# Reading a Nanobody Interface on a DUF2171 Domain

A histidine on a strand of the target, with glutamates close by on both sides in sequence, is the most distinctive residue of this site. Its ring can stack against other side chains, and it can also hydrogen-bond. The target is a DUF2171 domain-containing protein from Pseudomonadota, and the binder is a nanobody.

Target sequence: MVDKSEIKEHAEVVDNNGNIVGVVDHLEGDHEIKLAKNAPESGGQHHLIPISWVDRIEENQVVLSKSISEVEQNWKAI

Starting binder sequence: EVQLVESGGGLVQPGGSLRLSCTTSTSLSNIDENGWYRQAPGKQRELVASIFNDEYKNYADSMKGRFTISRDNARNTVFLEMNNLTTEDTAVYYCNAKIYVRRGVRDDYWGQGTQVTVSS

Here is the predicted structure of the unmutated complex.
């Protein structure tokens, strides 16, 4: 599991095929990433995703182990 | 194709101020994030400040308190107010726009840059 200190604000968040899911707004608590609300499928809301979904960090990109569809089906609107 | 045009660069003495402007060819409401980046000779391009469509702002740590980013939606213009400049701020400053062009795809658009030179 990637350590939360490796996740930078404003980092791009991409799925397991390189599709952009969104951008990190900030870390929420110890276990979640709050995404910025401007991605097309966000509906103007911030969303939380678990840090456990992060596969790796590449050049300040947060790479998830899930597809964009899986993320959008399971993320939590706030 | 989105076009970005920077202006406002120039020569300034240490302690001085400059205001950079970046005019976009599309409404700012279509842009997810605007940013100002800079590149000094022999260094990598680095983020200076960015502003999201919802007005959330981020500043590089070394710029906090000296630089202010803002947007004017009516004029399709993004600004960078730079105060208390030092020779370390000498660089080419680039305007950036990040735009979702479709689900899963966010493209970067860049201006050609404007030179800021801080010298006594």
């Amino acid at each position: 599991m990637v350590d939360k200190s490796e996740i930078k604000e404003h980092a791009e968040v991409v799925d397991n095929n390189g599709n952009i899911v969104g951008v990190v707004d900030h870390l929420e608590g110890d276990h979640e990433i709050k995404l910025a609300k401007n991605a097309p499928e966000s509906g103007g809301q911030h969303h939380l995703i678990p840090i456990s979904w992060v596969d790796r960090i590449e050049e300040n990109q947060v790479v998830l182990s899930k597809s964009i569809s899986e993320v959008e089906q399971n993320w939590k609107a706030i | 194709e989105v076009q970005l045009v920077e202006s406002g660069g120039g020569l300034v003495q240490p302690g001085g101020s400059l205001r950079l402007s970046c005019t976009t060819s599309t409404s700012l409401s279509n842009i997810d994030e605007n940013g100002w980046y800079r590149q000094a000779p022999g260094k990598q391009r680095e983020l200076v400040a960015s502003i999201f469509n919802d007005e959330y702002k981020n500043y590089a740590d070394s710029m906090k308190g000296r630089f202010t980013i803002s947007r004017d939606n009516a004029r399709n213009t993004v600004f960078l107010e730079m105060n208390n400049l030092t020779t370390e701020d000498t660089a080419v400053y680039y305007c950036n726009a990040k735009i979702y062009v479709r689900r899963g795809v966010r493209d970067d658009y860049w201006g050609q840059g404007t030179q800021v030179t801080v010298s006594s």

Numbering runs sequentially along each chain shown, not by an antibody scheme. Every change named below is in the binder. The structures and the binding outcomes alike are computed estimates; nothing here has been measured.

In the starting model, the binder's Phe52 and Tyr56 (CDR2) rest on the target's His10, the histidine above. Asp32 (CDR1) hydrogen-bonds the target's Asn38. In CDR3, Tyr100 covers the target's Ile20, Asn38, Ala39 and Pro40, while Arg103 and Arg106 face its acidic residues.

## The CDR3 arginines and the target's acids

Sort Asp32Ser + Asn53Ile + Arg103Pro + Gly104Ile into one of three bins: stronger binder, weaker binder, or no change.

Weaker binder, by a large predicted margin, so the starting design remains the best design so far. There, Asp32 hydrogen-bonds the target's Asn38, which Asn53 only grazes. Arg103 forms a salt bridge with Glu72 and a hydrogen bond with Ser69 on the target's helix, and Gly104 shares a backbone-to-backbone hydrogen bond with Ile20. The variant's computed placement is too uncertain to show what replaces these contacts. Proline has no charge to offer Glu72, which probably contributes, but the four changes can't be separated.

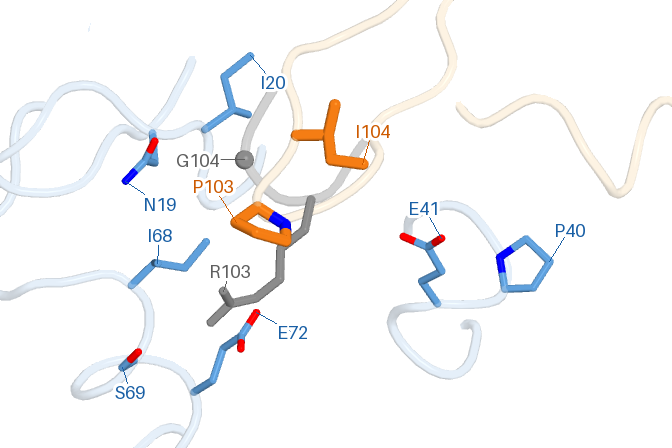
Close-up of Arg103Pro and Gly104Ile, old side chains gray and new ones orange, with the target's Asn19, Ile20, Pro40, Glu41, Ile68, Ser69 and Glu72 in blue. Each close-up shows one of several predicted models, with close polar atoms joined by dashes; only those that persist from model to model count as bonds in the text.

Would Asn53Gly + Arg106Tyr hurt how this binder sticks to the target?

Yes, it's predicted to hurt, and badly; the starting design still leads. Arg106 sits late in CDR3, where it forms a salt bridge with the target's Glu12 and rests on Ile20. Asn53, in CDR2, has only a slight touch on Asn38. The model can't place the variant reliably, so its new contacts are unknown. Tyrosine keeps some bulk for Ile20 but is uncharged, so a lost attraction to Glu12 is a likely part of the cost.

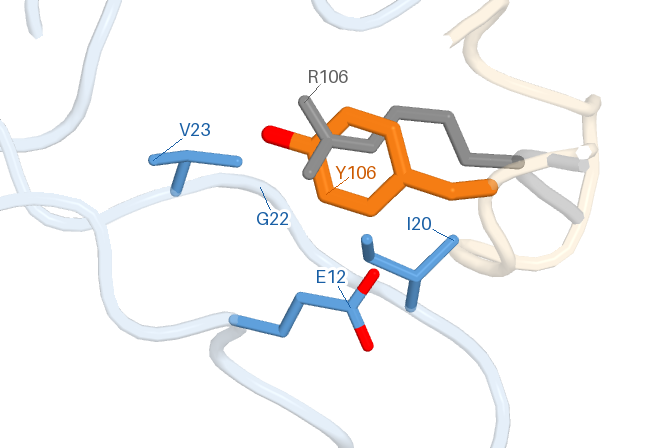
Arg106Tyr laid onto the earlier design's pose, with the target's Glu12, Ile20, Gly22 and Val23.

Real talk, is Glu33Lys + Arg106Tyr bad news for binding?

Yes, binding suffers heavily in the prediction, and the best design so far is unchanged. Arg106Tyr again removes the positive charge facing the target's Glu12. Its partner this time is in CDR1, where Glu33 has no steady contact with the target and lysine reverses its charge. With no dependable pose for the variant, the contacts can't say how much the reversal matters.

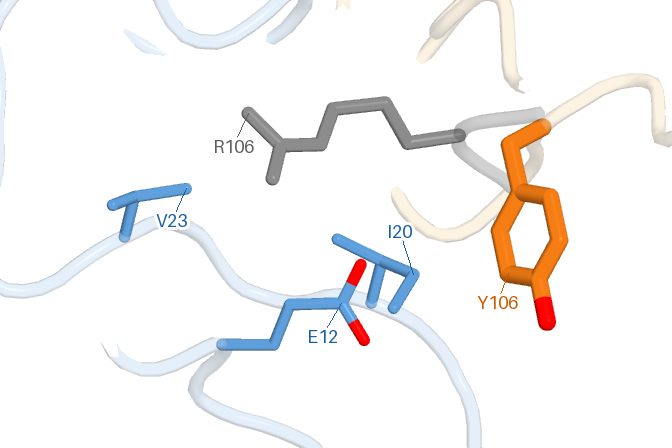
Close-up of Arg106Tyr beside the target's Glu12, Ile20 and Val23.

## The Ile20 and Pro40 surface

Does Glu33Val + Tyr100Lys compromise binding relative to the best design so far?

Yes, it's predicted to compromise it severely, and the starting design is kept. Tyr100 is the broad aromatic contact of CDR3, lying over the target's Ile20, Asn38, Ala39 and Pro40. Glu33 makes no steady contact. Lysine is flexible and charged, so it is probably a poor cover for this largely nonpolar surface. The variant has no trustworthy pose to confirm that, and valine at position 33 may also play a part.

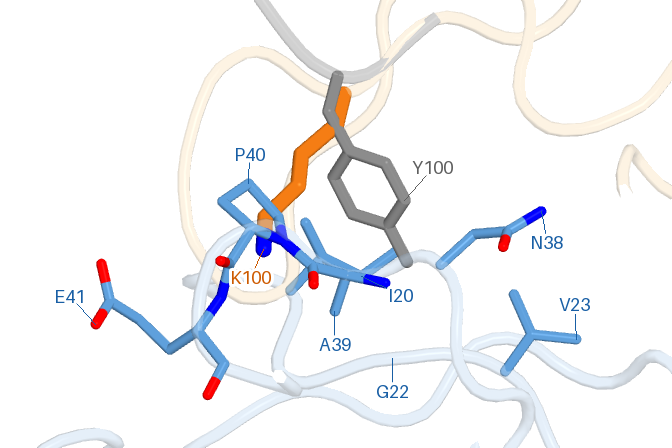
Tyr100Lys laid onto the earlier design's pose, with the target's Ile20, Gly22, Val23, Asn38, Ala39, Pro40 and Glu41.

Sort Phe52Met + Arg106Leu into one of three bins: stronger binder, weaker binder, or no change.

Weaker binder, again by a large predicted margin, so nothing is carried forward. Phe52 lays its ring against the target's His10, and Arg106 joins Glu12 and Ile20. Leucine could still meet Ile20, but it can't form a salt bridge with Glu12, which likely hurts. Methionine also replaces an aromatic side chain at His10. The modelled position of the variant is unsettled, and the two changes can't be told apart.

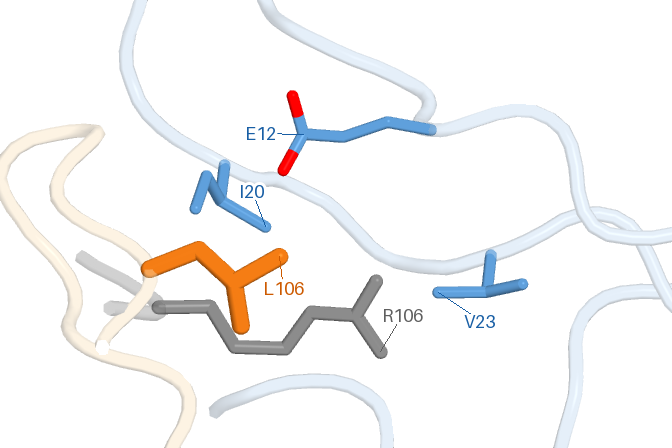
Close-up of Arg106Leu with the target's Glu12, Ile20 and Val23.

Would Tyr56Ile + Gly104Ser + Val105Leu + Arg106Lys hurt how this binder sticks to the target?

Yes, the prediction is a large loss, and the starting design holds its place. Tyr56 rests on the target's His10, Gly104 pairs backbone to backbone with Ile20, Val105 just brushes Ile20, and Arg106 bridges to Glu12. Lysine keeps the positive charge, so loss of charge can't explain this result. Since the variant can't be placed with confidence, the contacts leave the cause open among the four changes.

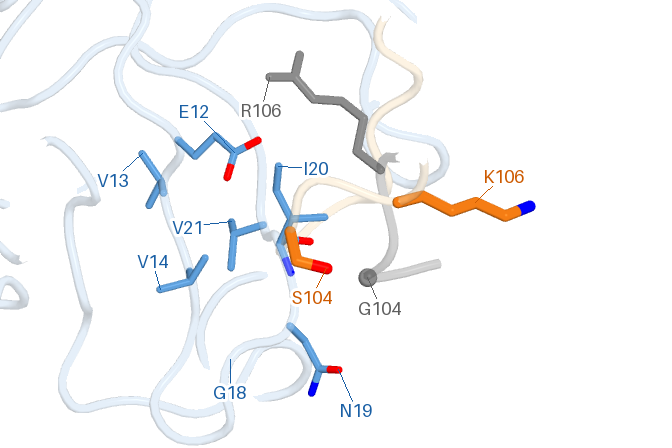
Gly104Ser and Arg106Lys laid onto the earlier design's pose, with the target's Glu12, Val13, Val14, Gly18, Asn19, Ile20 and Val21.

Real talk, is Asp54Glu + Tyr100Asp bad news for binding?

Yes, predicted binding drops sharply, and the best design so far stands. Asp54, in CDR2, has no steady target contact, and glutamate preserves its charge. Tyr100 is the residue covering the target's Ile20, Ala39 and Pro40. Aspartate is small and charged, so it probably leaves that surface uncovered. No clear pose emerges for the variant, so this remains an inference.

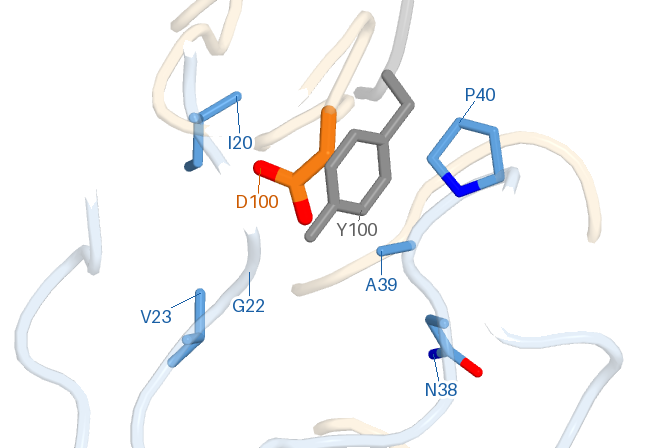
Tyr100Asp laid onto the earlier design's pose, with the target's Ile20, Gly22, Val23, Asn38, Ala39 and Pro40.

Does Lys57Thr + Tyr100Trp compromise binding relative to the best design so far?

No, it's a large predicted improvement, and both changes are carried forward. Trp100 keeps all of Tyr100's contacts on the target's Ile20, Asn38, Ala39 and Pro40 and adds Gly22. Nearby, Arg106 now also rests on Val23. In CDR2, Lys57 touched nothing steadily, while Thr57 lightly meets His10. Tryptophan's larger aromatic surface plausibly suits this patch, though the threonine's share isn't isolated.

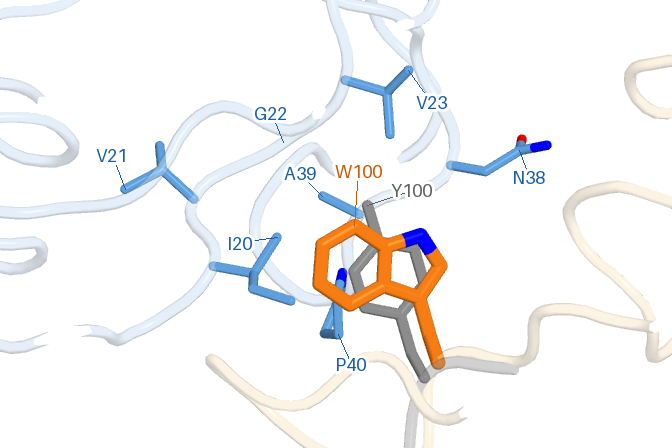
Close-up of Tyr100Trp with the target's Ile20, Val21, Gly22, Val23, Asn38, Ala39 and Pro40.

Sort Asp32Ser + Gly104Tyr into one of three bins: stronger binder, weaker binder, or no change.

Weaker binder, with a large predicted loss, so the Trp100 design remains the best design so far. Asp32 hydrogen-bonds the target's Asn38, and Gly104 pairs through its backbone with Ile20. Tyrosine puts a bulky ring where there was no side chain, which may crowd that close approach. Serine is also shorter than aspartate and uncharged. The variant's pose is too doubtful to divide the blame.

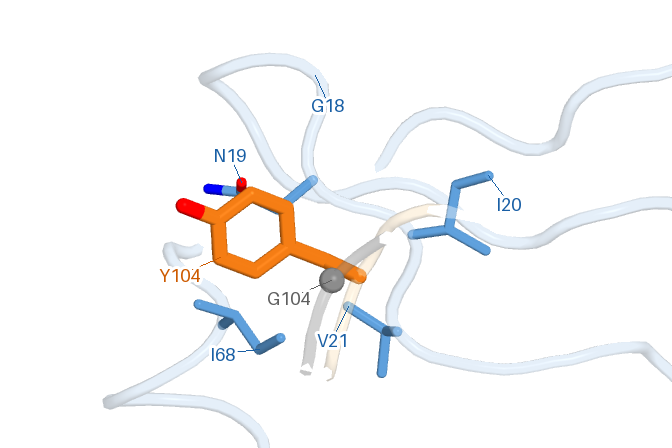
Gly104Tyr laid onto the earlier design's pose, with the target's Gly18, Asn19, Ile20, Val21 and Ile68.

## From the helix to Lys37

Would Asn58Leu + Trp100Val + Arg102Trp + Arg103Asn hurt how this binder sticks to the target?

Yes, a severe loss is predicted, and the best design so far is kept. Asn58 rests on the target's His10, Trp100 covers the Ile20 and Pro40 surface, and Arg102 only skims Pro40. Arg103 reaches Glu41, Ile68, Ser69 and Glu72. Valine is much smaller than tryptophan and asparagine carries no charge, so both central contacts probably weaken. The model offers no firm pose in which to check.

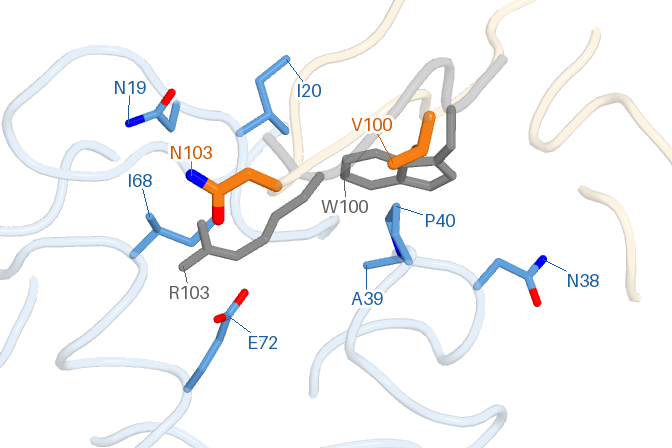
Trp100Val and Arg103Asn laid onto the earlier design's pose, with the target's Asn19, Ile20, Asn38, Ala39, Pro40, Ile68 and Glu72.

Real talk, is Thr57Ala + Asn58Leu + Arg103Leu + Arg106Ser bad news for binding?

Yes, binding is expected to fall a long way, and none of these changes is kept. Arg103 and Arg106 form salt bridges with the target's Glu72 and Glu12. Leucine and serine are both uncharged, so the two acids likely lose their partners at once. In CDR2, Thr57 and Asn58 both meet His10, Thr57 only lightly. The variant's placement is unclear, so the contributions stay mixed.

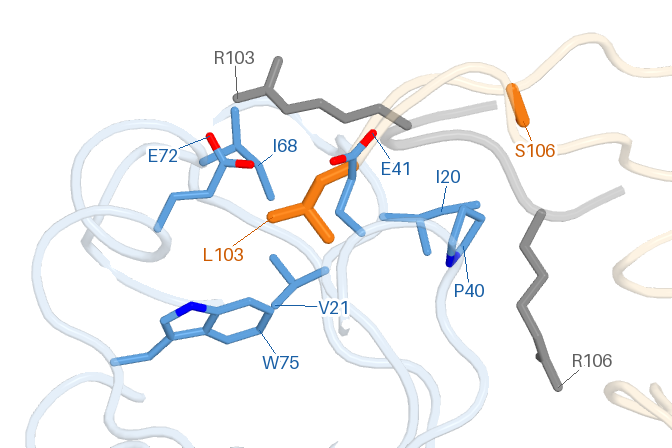
Close-up of Arg103Leu and Arg106Ser with the target's Ile20, Val21, Pro40, Glu41, Ile68, Glu72 and Trp75.

Does Glu55Trp + Trp100His compromise binding relative to the best design so far?

Yes, the prediction has it compromised by a wide margin, and the best design so far doesn't change. Glu55, in CDR2, forms a salt bridge with the target's Lys37, which tryptophan can't replace. Histidine at position 100 is aromatic but smaller and more polar than tryptophan, so it probably covers the Ile20 and Pro40 surface less well. The variant's contacts can't be read reliably, and either change could dominate.

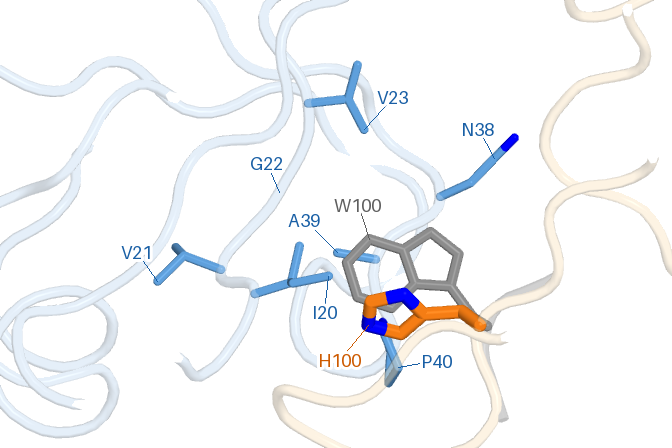
Trp100His laid onto the earlier design's pose, with the target's Ile20, Val21, Gly22, Val23, Asn38, Ala39 and Pro40.

## CDR2 over His10, Asp25 and Asn38

Sort Asn30Asp + Asn53Asp + Glu55Gly + Tyr56His into one of three bins: stronger binder, weaker binder, or no change.

Stronger binder, by a large predicted margin, and all four changes are carried forward. Asp53 hydrogen-bonds the target's Asn38, which Asn53 barely reached. Tyr56 had bonded to and rested on Asp25; His56 instead bonds to His10 and rests on His26. Glu33 and Ser50 also gain hydrogen bonds to His10. In exchange, Glu55's salt bridge with Lys37 disappears, as does Arg106's packing against Ile20. Position 30 makes no steady contact either way. The new polar contacts around His10 and Asn38 plausibly outweigh the losses, but no single change earns the credit.

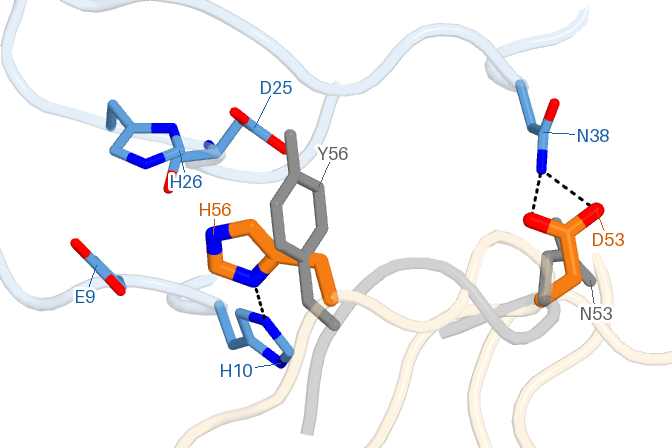
Close-up of Tyr56His and Asn53Asp with the target's Glu9, His10, Asp25, His26 and Asn38.

Would Ile51Thr + Thr57Val + Gly104Leu + Arg106Tyr hurt how this binder sticks to the target?

Yes, it's predicted to hurt a great deal, so the His56 design stays in front. Gly104 holds the backbone pairing with the target's Ile20, and Arg106 bridges to Glu12 while resting on Val23. Ile51 and Thr57 make only light contacts around His10. Tyrosine again lacks the charge that attracts Glu12, a probable cost. The variant has no settled pose, and leucine at position 104 may matter as much.

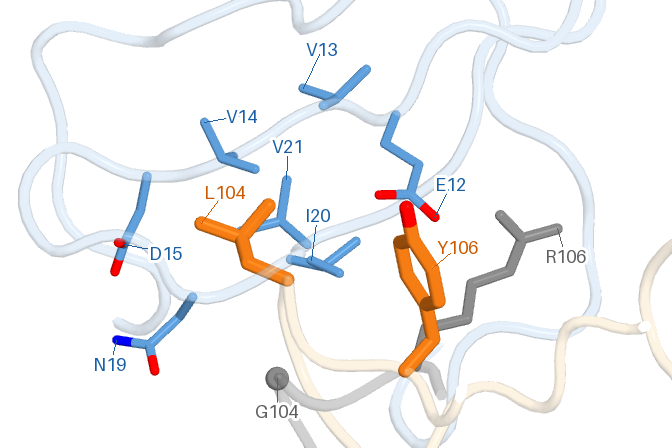
Gly104Leu and Arg106Tyr laid onto the earlier design's pose, with the target's Glu12, Val13, Val14, Asp15, Asn19, Ile20 and Val21.

Real talk, is Ser50Asn + Thr57Ser + Trp100Tyr + Arg106His bad news for binding?

Yes, predicted binding suffers greatly, and the best design so far is untouched. Ser50 hydrogen-bonds the target's His10, near a light contact from Thr57. Trp100 covers Ile20, Gly22, Asn38, Ala39 and Pro40, and Arg106 bridges to Glu12. Tyrosine has less aromatic surface than tryptophan, which may cost some coverage. The variant can't be positioned securely, so the four effects remain tangled.

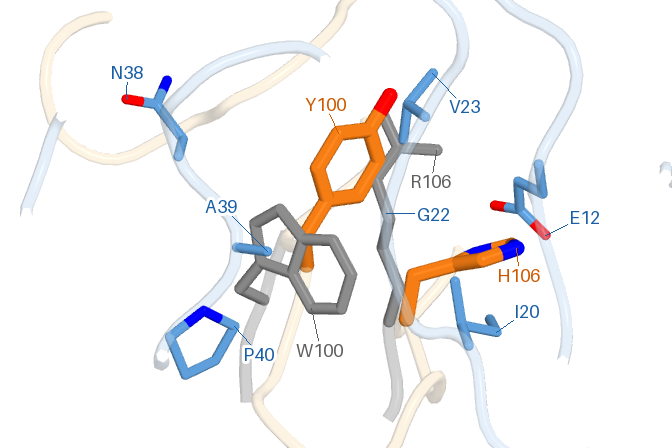
Trp100Tyr and Arg106His laid onto the earlier design's pose, with the target's Glu12, Ile20, Gly22, Val23, Asn38, Ala39 and Pro40.

## Close contacts at Glu9 and His10

Does Ser50Asn + Asn58Ser + Lys98Tyr + Gly104Ile compromise binding relative to the best design so far?

Yes, a large loss is predicted, and the best design so far remains. Asn50 rests on the target's His10 but loses Ser50's hydrogen bond to it. Ser58 still contacts Glu9 and His10, though its bond no longer goes to Glu9's backbone. Tyr98 loses a faint touch on Glu12. Ile104 rests on Asn19, and the backbone pairing with Ile20 is gone; isoleucine's bulk may be responsible. His56's bond to His10 and Arg103's to Ser69 also vanish, despite a new one from Trp100 to Asn38.

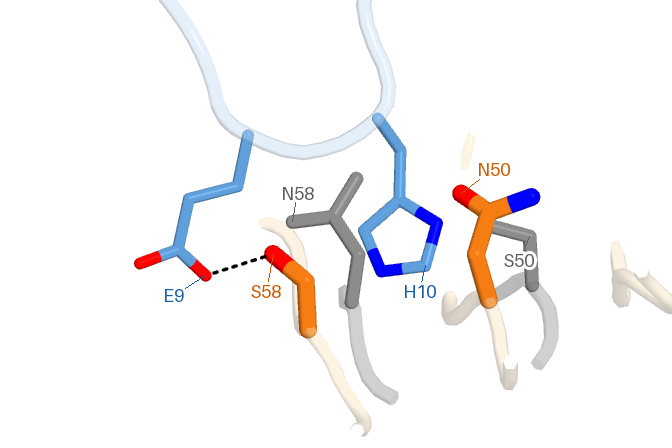
Close-up of Asn58Ser and Ser50Asn with the target's Glu9 and His10.

Sort Phe52Tyr + Asp53His + Asn58Asp + Lys98Arg into one of three bins: stronger binder, weaker binder, or no change.

Weaker binder, with a large predicted drop, so no change is adopted. Tyr52 stays on the target's His10 but loses Phe52's contacts with Val23 and Ala36. His53 gives up the hydrogen bond to Asn38. Asp58 barely meets His10 and no longer bonds to Glu9's backbone; its negative charge is probably unwelcome near that acid. Arg98 loses a slight touch on Glu12. Glu33 and Ser50 also lose their bonds to His10.

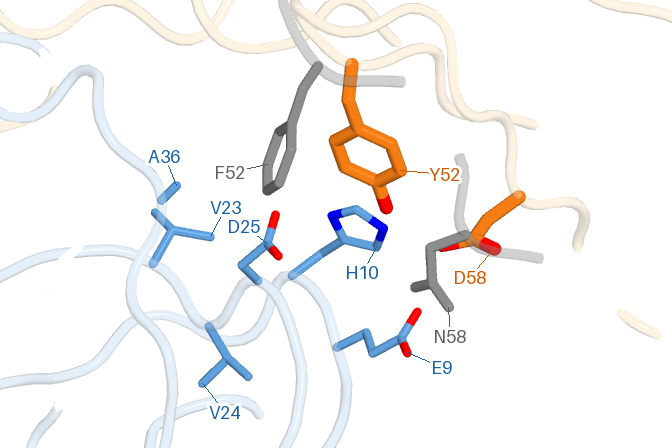
Close-up of Phe52Tyr and Asn58Asp with the target's Glu9, His10, Val23, Val24, Asp25 and Ala36.

Would Asp32Gln + Ile51Glu + Phe52Glu + Asn58Ile hurt how this binder sticks to the target?

Yes, it's predicted to hurt severely, and the best design so far stands. Gln32 brushes the target's Val23 instead of bonding to Asn38. Glu51 loses a light touch on His10. Glu52 bonds to His10 but gives up Val23 and Ala36, and it lies close to Asp25, where like charges probably repel. Ile58 keeps its packing on Glu9 and His10 without the hydrogen bond. Asp54's salt bridge with Lys37 is also lost.

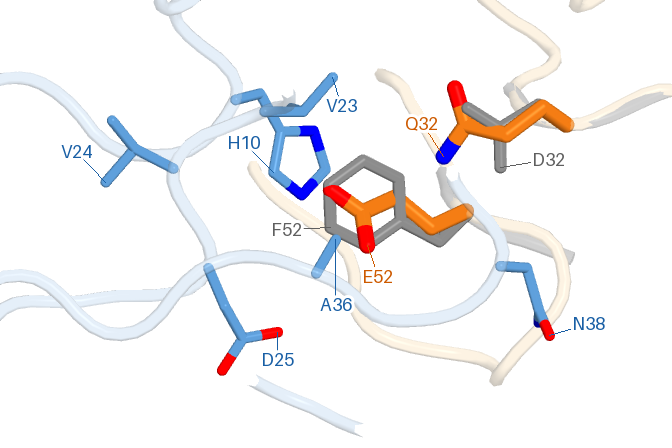
Close-up of Phe52Glu and Asp32Gln with the target's His10, Val23, Val24, Asp25, Ala36 and Asn38.

## What this target wants from a binder

The best design overall carries Asn30Asp, Asn53Asp, Glu55Gly, Tyr56His, Lys57Thr and Tyr100Trp. It is predicted to bind far better than the start, through a confidently modelled interface.

Final binder sequence: EVQLVESGGGLVQPGGSLRLSCTTSTSLSDIDENGWYRQAPGKQRELVASIFDDGHTNYADSMKGRFTISRDNARNTVFLEMNNLTTEDTAVYYCNAKIWVRRGVRDDYWGQGTQVTVSS

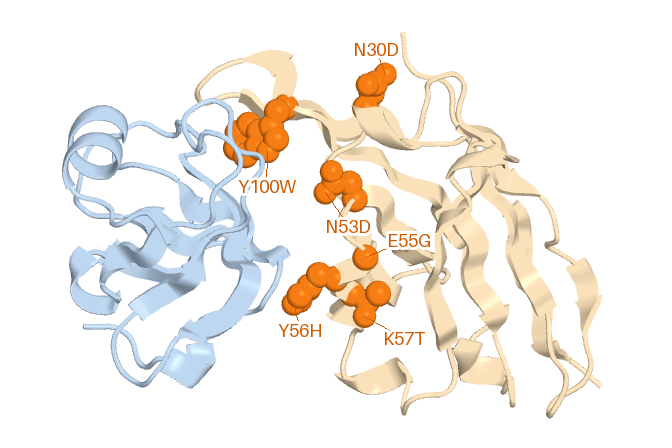
The whole final complex, target pale blue and binder pale orange, with side chains that differ from the start as orange spheres.

The predictions favor a broad aromatic side chain at position 100, with tryptophan ahead of tyrosine, over the target's Ile20, Gly22, Ala39 and Pro40. They favor arginine at 103 and 106, facing Glu72 and Glu12. Even lysine at 106 came with a loss, though alongside other changes. Glycine is favored at 104, where every larger side chain tried accompanied a poorer prediction.

Around His10, the favored set is Glu33, Ser50, Phe52, His56 and Asn58: mostly polar groups that can hydrogen-bond, plus one aromatic ring that also reaches Val23 and Ala36. Asp32 and Asp53 suit Asn38, and Asp54 suits Lys37.

The predictions advise against removing the arginines' charge, shrinking the aromatic at 100, adding bulk at 104, or placing new acids near Glu9 and Asp25. Because changes always came in groups, these are patterns across variants, not proven effects of single residues.